# Tuning a minibinder against a GCN5 family acetyltransferase

The surface this binder covers runs across the target's β-strands and onto the helices and loops beside them, mixing hydrophobic side chains with charged ones. The target is a GCN5 family acetyltransferase from Pseudomonadota, and the binder is a 63-residue minibinder.

Target sequence: MPRARVAAMMQEMPLIVARREGRITGFLMTTTRAMNADLPIVQAMFAAYHGTPDAYVYGPICVGEAERGKGLAQRMFAELRRLERGREGILFIRKDNQPSLRAHLKMGMKEVASFPFNGFDFAVYSYIG

Starting binder: MSKEIIEKDGVSVSTYISLKEAKKLYKMLEKGLYLEVDGEPPPDEENLKAALRILKRFIKKYE

The two are predicted to dock like this:
């Protein structure tokens, strides 16, 4: 198959894909502020924390069970930071998801706000790439 | 040149996904047969909705 037929979500913002033996075993998505601006949770997040004008939405990130503890999330995040150097990334994490909160703090992110949504509390995390 | 960015320990990292791969990933996430998302509790529904929406938009654009 010609490589020109490989579709890439990164024409606007990166989709980072990890593969083991040709099968997807992890991914990290990003979107511009505009791409999901009509989603109520994205609206609520940005109402709680505006960010810089060129900030983008980080996530979701997913790592296969077999890859846990092997640094794959950090590798995908490092590649994202290289691609979007200097830009602010912003994300929401439900506060009862303690493993996710800890993992993202370990990656060097910080909580900058919180907001309620659909009966749950969400943290807003931010980093500069 | 390959668009694979980094290969280490048998895992490659790239910025490309084929339309076929995107459709497969969408079906897996839609059925709850997805890769684990940051932690052990049930996946954050809002993050899953966002992922599915991103994949659906991609599939529609290139189908």
């Amino acid at each position: 198959m010609p490589r020109a037929r490989v579709a890439a979500m990164m024409q606007e913002m990166p989709l980072i894909v990890a593969r083991r033996e040709g099968r997807i075993t992890g991914f990290l998505m990003t979107t511009t502020r505009a791409m999901n601006a009509d989603l109520p949770i994205v609206q609520a997040m940005f109402a709680a924390y505006h960010g810089t004008p060129d900030a983008y939405v980080y996530g979701p990130i997913c790592v296969g069970e077999a890859e846990r503890g092997k640094g794959l999330a950090q590798r995908m995040f490092a590649e994202l930071r290289r691609l979007e150097r200097g830009r602010e990334g912003i994300l929401f994490i439900r506060k009862d998801n303690q493993p996710s909160l800890r993992a993202h703090l370990k990656m060097g992110m910080k909580e900058v706000a919180s907001f309620p949504f659909n009966g749950f509390d969400f943290a807003v995390y931010s980093y500069i790439g | 040149m390959s668009k694979e960015i980094i290969e280490k320990d048998g895992v490659s990292v790239s910025t490309y996904i084929s339309l076929k791969e995107a459709k497969k990933l969408y079906k897996m996430l839609e059925k709850g047969l997805y890769l684990e998302v940051d932690g052990e509790p049930p996946p954050d529904e809002e993050n899953l909705k966002a992922a599915l929406r991103i994949l659906k938009r991609f599939i529609k654009k290139y189908e």

Each effect reflects how a model rates a predicted interface, so structures and outcomes alike are computed, not measured. Every mutant is built on, and compared with, the best design so far, called the parent.

## Y16Q/R53L/R57K

Y16Q/R53L/R57K brings essentially no predicted change from the parent. In the binder's second helix, L53 still touches target L39 but gives up arginine's hydrogen bond to target N36 and salt bridge to target D38. Binder K57 takes over that bridge, which may compensate. Binder position 16 holds target R19 through its backbone, and glutamine preserves that bond. The starting design remains the parent.

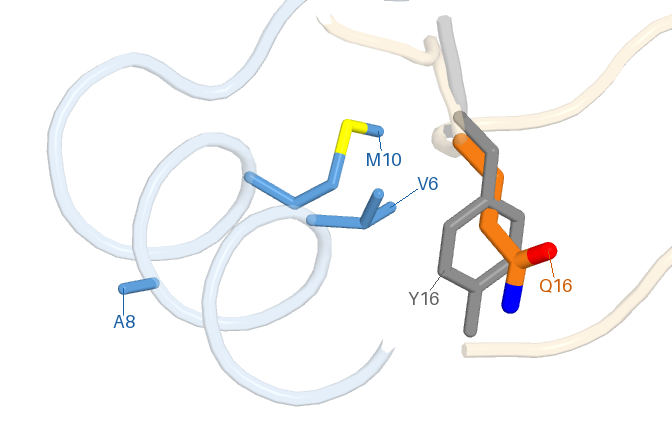
Y16Q near target V6, A8 and M10, with the old side chain in gray, the new one in orange and target residues in blue. These views use one predicted model apiece and draw its polar contacts as dashes; the discussion ignores those that don't recur across predictions.

## L35Y/V37Y

After L35Y/V37Y, predicted affinity for the target is higher. Both original side chains rest against target C62. Now binder Y35 touches target E65 and pairs its backbone with target V63, while binder Y37 reaches target A73, Q74 and A103, hydrogen bonding to the glutamine. The broader footprint probably helps, though neither tyrosine can be credited alone. This mutant becomes the parent.

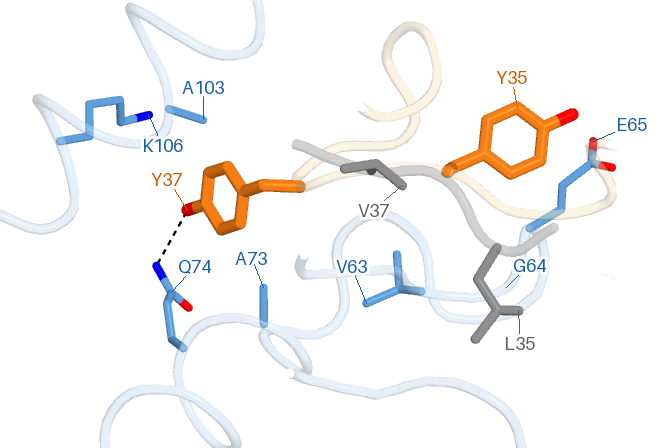
L35Y/V37Y near target V63, E65, A73, Q74 and A103, with the old binder laid onto the new pose.

## Y34H/D44M/R53E

In silico, Y34H/D44M/R53E should lower affinity sharply. Binder H34 loses touch with target C62, and binder M44 stays against target R94 without aspartate's hydrogen bond. R53E removes the contacts with target N36, D38 and L39. Placing a negative charge near that aspartate is a plausible cause, even though binder R57 picks up a salt bridge to it.

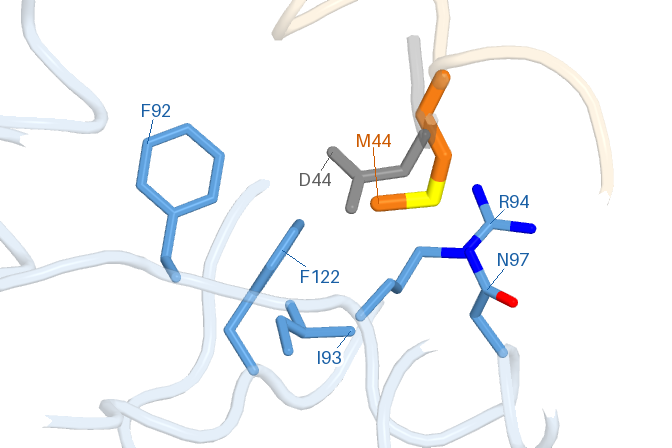
D44M beside target F92, R94 and N97.

## E7F/Y37V

The binder bearing E7F/Y37V is predicted to stick about as well as the parent. Binder F7 lies against target R75, which the glutamate only grazed. Binder V37 keeps target A103 but lets go of A73 and Q74. A gain may be cancelling a loss, or both changes may matter little. The parent stays.

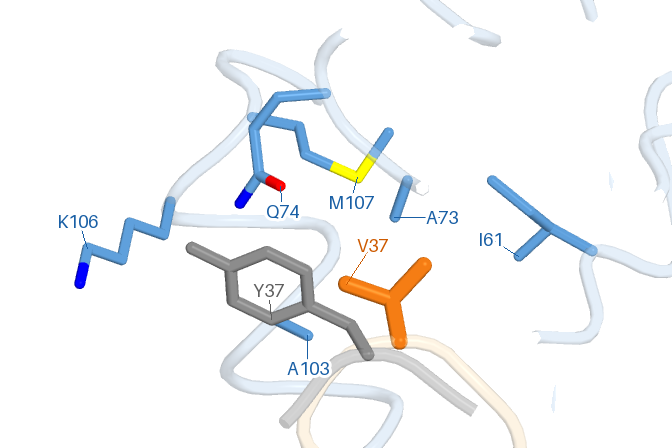
Y37V among target I61, A73, Q74 and A103.

## S14L/R57S

S14L/R57S is a predicted step down from the parent. Binder L14 keeps the backbone pairing with target V17, but has no hydroxyl to replace serine's hydrogen bond to target R19. The short binder S57 loses arginine's bond to the backbone of target M35. Either loss could matter, as could the disappearance of binder Y35's pairing with target V63.

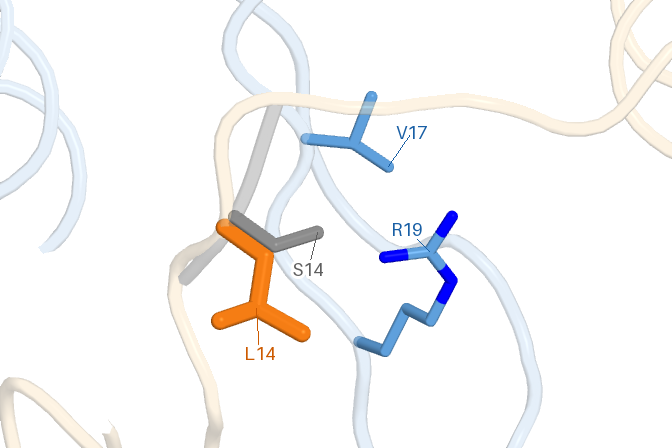
S14L beside target V17 and R19.

## V11E/E21D/Y35R

After V11E/E21D/Y35R, computed affinity is much lower. The contacts do not readily explain it: binder E11 gains salt bridges to target R20 and R75, and binder D21 keeps the bridge to target R19. Binder R35 does lose contact with target E65, and backbone hydrogen bonds to target R75 disappear. Extra salt bridges are evidently no guarantee of a better design.

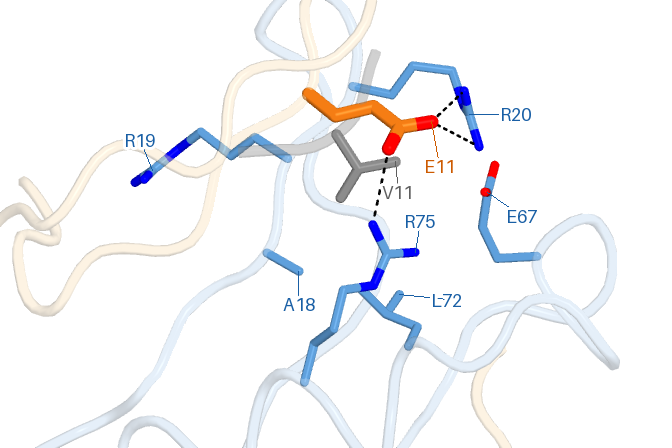
V11E among target R20, L72 and R75.

## S14M/R53Y

In silico, S14M/R53Y should lower affinity. Methionine at binder position 14, like leucine, retains the backbone pairing and drops the hydrogen bond to target R19. Binder Y53 lies against target D38 and L39, with a hydrogen bond replacing the salt bridge. Both serine replacements suggest that its hydroxyl is useful, although each comes with a second mutation.

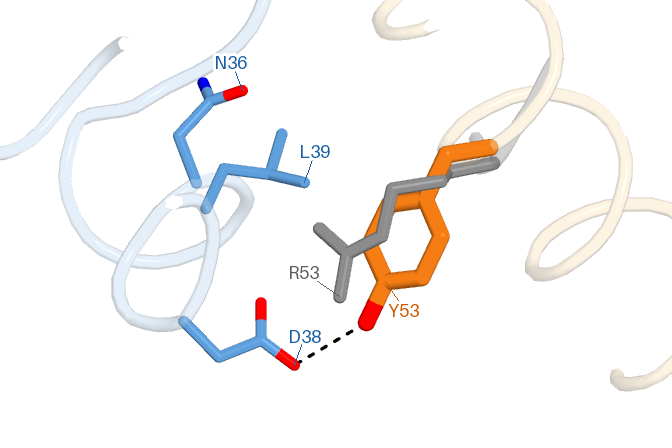
R53Y beside target N36, D38 and L39.

## E21L/E46R

The binder bearing E21L/E46R is expected to stick far worse than the parent. In the parent, binder E21 forms a salt bridge with target R19, and binder E46 forms one with target R94 while touching I41, F92 and F122. The mutant cannot be placed reliably on the target, so its contacts are unknown. Erasing one charge pair and making another repulsive is a reasonable explanation.

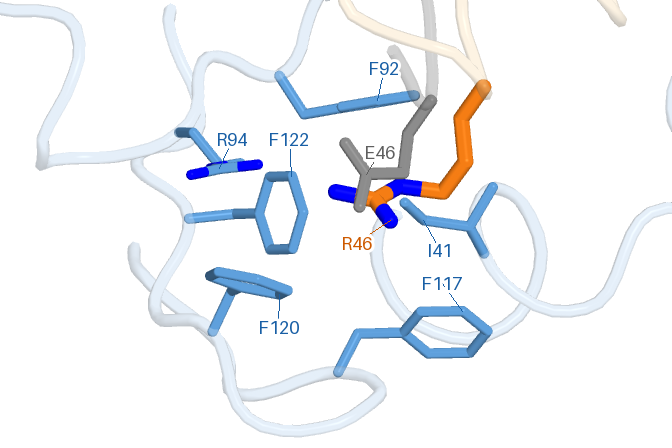
E46R with target I41, F92, R94 and F122.

## E7F/Y34M/A50I

E7F/Y34M/A50I is a predicted improvement on the parent. Where alanine hardly reached the target, binder I50 meets target L39, P60 and F92. Binder M34 keeps target C62 and adds T25 and F27, while binder F7 again lies against target R75. Fuller coverage of hydrophobic surface is the likely benefit, though the individual shares are unknown. All three mutations carry forward.

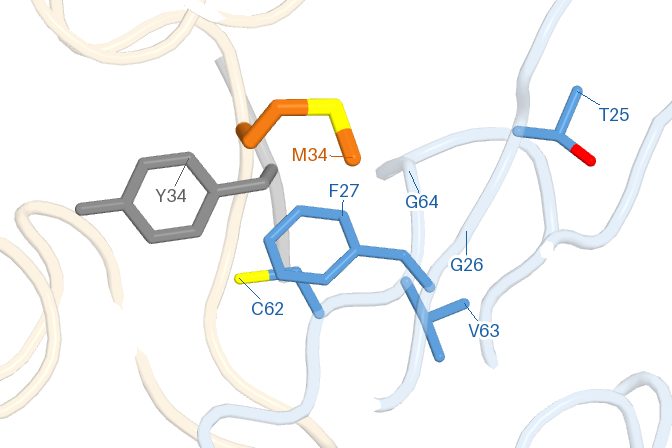
Y34M beside target T25, F27 and C62.

## V11P/A51M

After V11P/A51M, modelled affinity is far lower. Contacts alone do not account for this, since binder P11 settles against target R20 and L72, and binder M51 adds target C62 to alanine's F27, M29 and P60. Proline lacks a backbone NH and may distort the binder's second strand, while methionine may crowd a snug site. Binder D9 also loses its salt bridge to target R75.

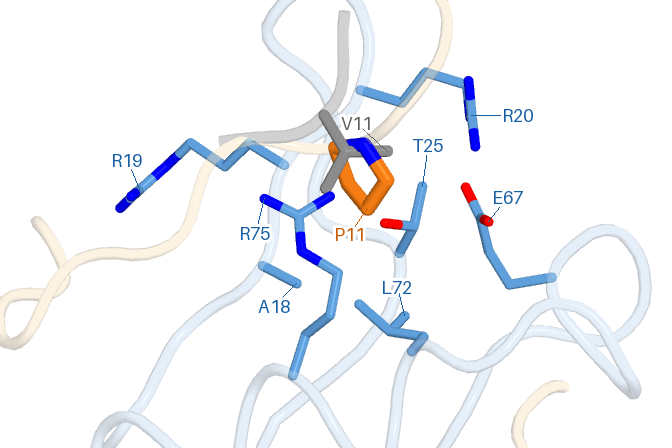
V11P among target R19, R20, L72 and R75.

## I50V/A51I/F58I

In silico, I50V/A51I/F58I should weaken binding. The shorter binder V50 keeps target P60 but loses L39 and F92. Binder I51 adds bulk without finding new partners, and binder I58 gains target M10. The result fits a helix that needs reach at position 50 and a small residue at 51, although neither idea is tested alone.

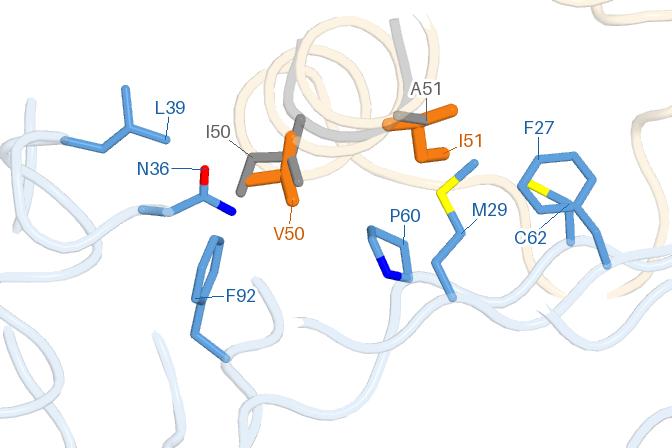
I50V/A51I facing target F27, M29, L39, P60 and F92.

## R57K/Y62R

The binder bearing R57K/Y62R is predicted to hold on about as well as the parent. Binder K57 loses a hydrogen bond to target N36 but keeps the one to the backbone of target M35, so lysine seems an adequate substitute. Binder position 62 makes no lasting contact as either residue. Neither mutation is kept.

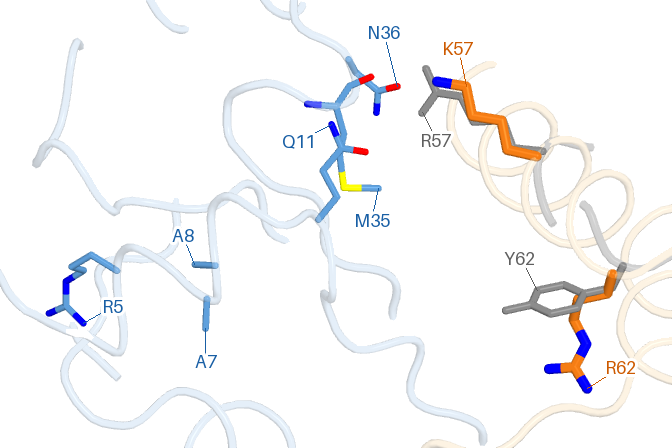
R57K/Y62R with target R5, A8, M35 and N36.

## L19A/D38E/P41I

L19A/D38E/P41I leaves predicted binding about level with the parent. Binder E38 trades target P99 and A103 for hydrogen bonds along the target backbone from G69 to A73. Binder I41 gains target N97, and binder position 19 stays off the interface. The new bonds may only repay the cost of stripping water from a carboxylate. The parent is retained.

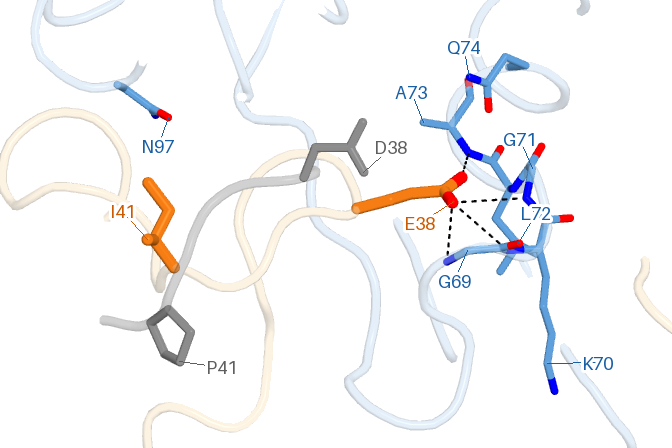
D38E/P41I near target G69, G71, A73 and N97.

## F7Y/T15I/Y35G

After F7Y/T15I/Y35G, computed affinity is about the same. Binder Y7 keeps an aromatic ring against target R75, and binder position 15 still only skims the surface. Binder G35 loses the backbone pairing with target V63 and most contact with target E65, suggesting that tyrosine is not essential here. These mutations are left behind.

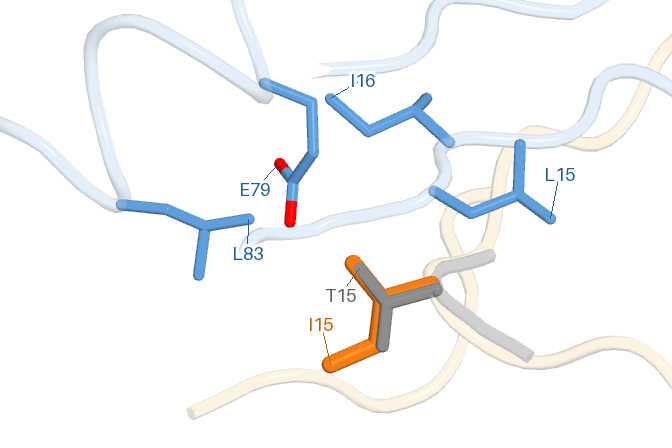
T15I near target L15, I16, E79 and L83.

## G39D/P41E

In silico, G39D/P41E should not appreciably alter affinity. Binder D39 makes hydrogen bonds to target R68 and N97, which glycine only brushed, while binder position 41 has no stable partner before or after. Polar contacts from a loop compete with water, which may explain the lack of benefit. The parent is unchanged.

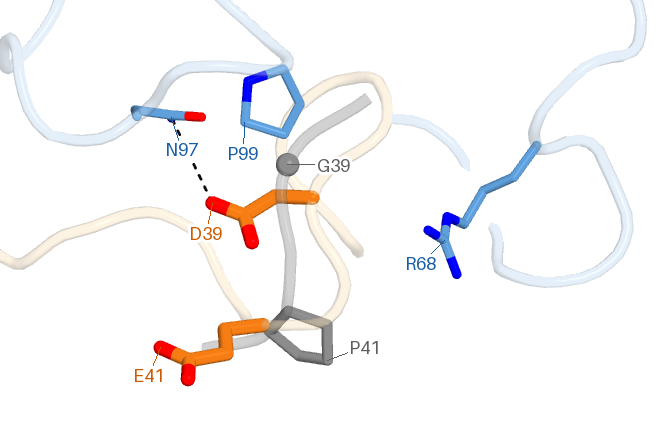
G39D/P41E near target R68, N97 and P99.

## L19F/R53Q/R57V

The binder bearing L19F/R53Q/R57V is expected to stick less well than the parent. Binder Q53 and V57 give up the salt bridge to target D38 and the hydrogen bonds to target M35 and N36. Binder F19 makes no lasting contact, so losing both positive side chains beside this target loop is the likeliest cause.

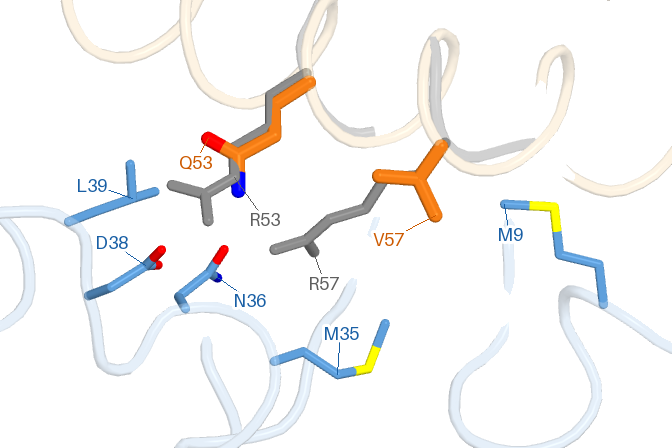
R53Q/R57V beside target M35, N36, D38 and L39.

## Y35I/Y37V

Y35I/Y37V is a predicted step up from the parent. Binder I35 keeps the backbone pairing with target V63 and the contact with E65, and now also nestles against that valine. Binder V37 retains target I61 and A73 but sheds tyrosine's other contacts. Since Y37V brought no gain alongside E7F, the strand-friendly isoleucine may be responsible, though the backgrounds differ. Both mutations are kept.

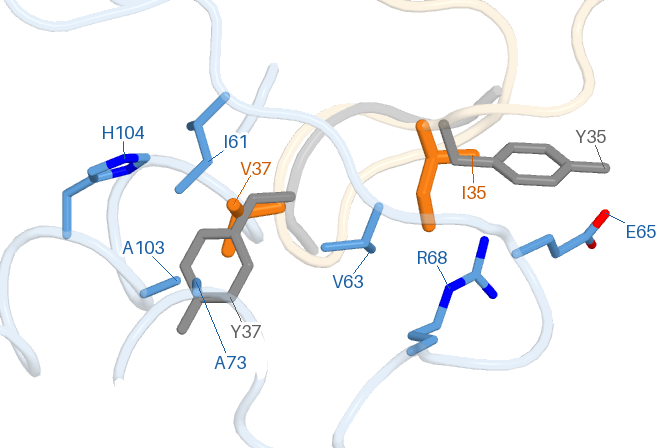
Y35I/Y37V among target I61, V63, E65 and A73.

## The best design

The Y35I/Y37V mutant is the best of the series, with a confidently modelled interface and far better predicted binding than the start. Its net changes are E7F/Y34M/L35I/A50I, since position 37 has returned to valine.

Final binder: MSKEIIFKDGVSVSTYISLKEAKKLYKMLEKGLMIEVDGEPPPDEENLKIALRILKRFIKKYE

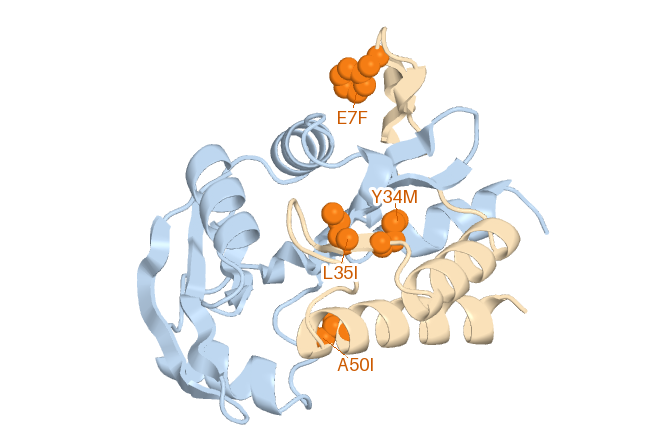
The final complex, with the target in pale blue, the binder in pale orange and side chains that differ from the start as orange spheres.

## What this target wants

Because the mutations come in groups, preferences at single positions are inferences. The predictions favor a binder that pairs strands with the target: binder S12 and S14 with target R19 and V17, and binder I35 with target V63.

They also favor hydrophobic side chains sized to fit. Binder I50 reaches target L39, P60 and F92, while the small binder A51 sits against target F27, M29 and P60. Binder L25, L29 and M34 share target F27, and binder I54 and L55 cover target M29. Valine suffices at binder position 37, and an aromatic ring at 7 sits comfortably on target R75.

Among polar residues, the predictions favor keeping binder S14 and E21 for target R19, binder E46 near target R94, and a positive side chain at binder 53 or 57 facing the loop around target D38.

They disfavor designs that reverse the charge at binder 46 or 53, remove both positive charges at 53 and 57, enlarge 14 or 51, or put proline or glutamate at 11. Extra hydrogen bonds from the binder loop at 38 and 39 bring no predicted gain.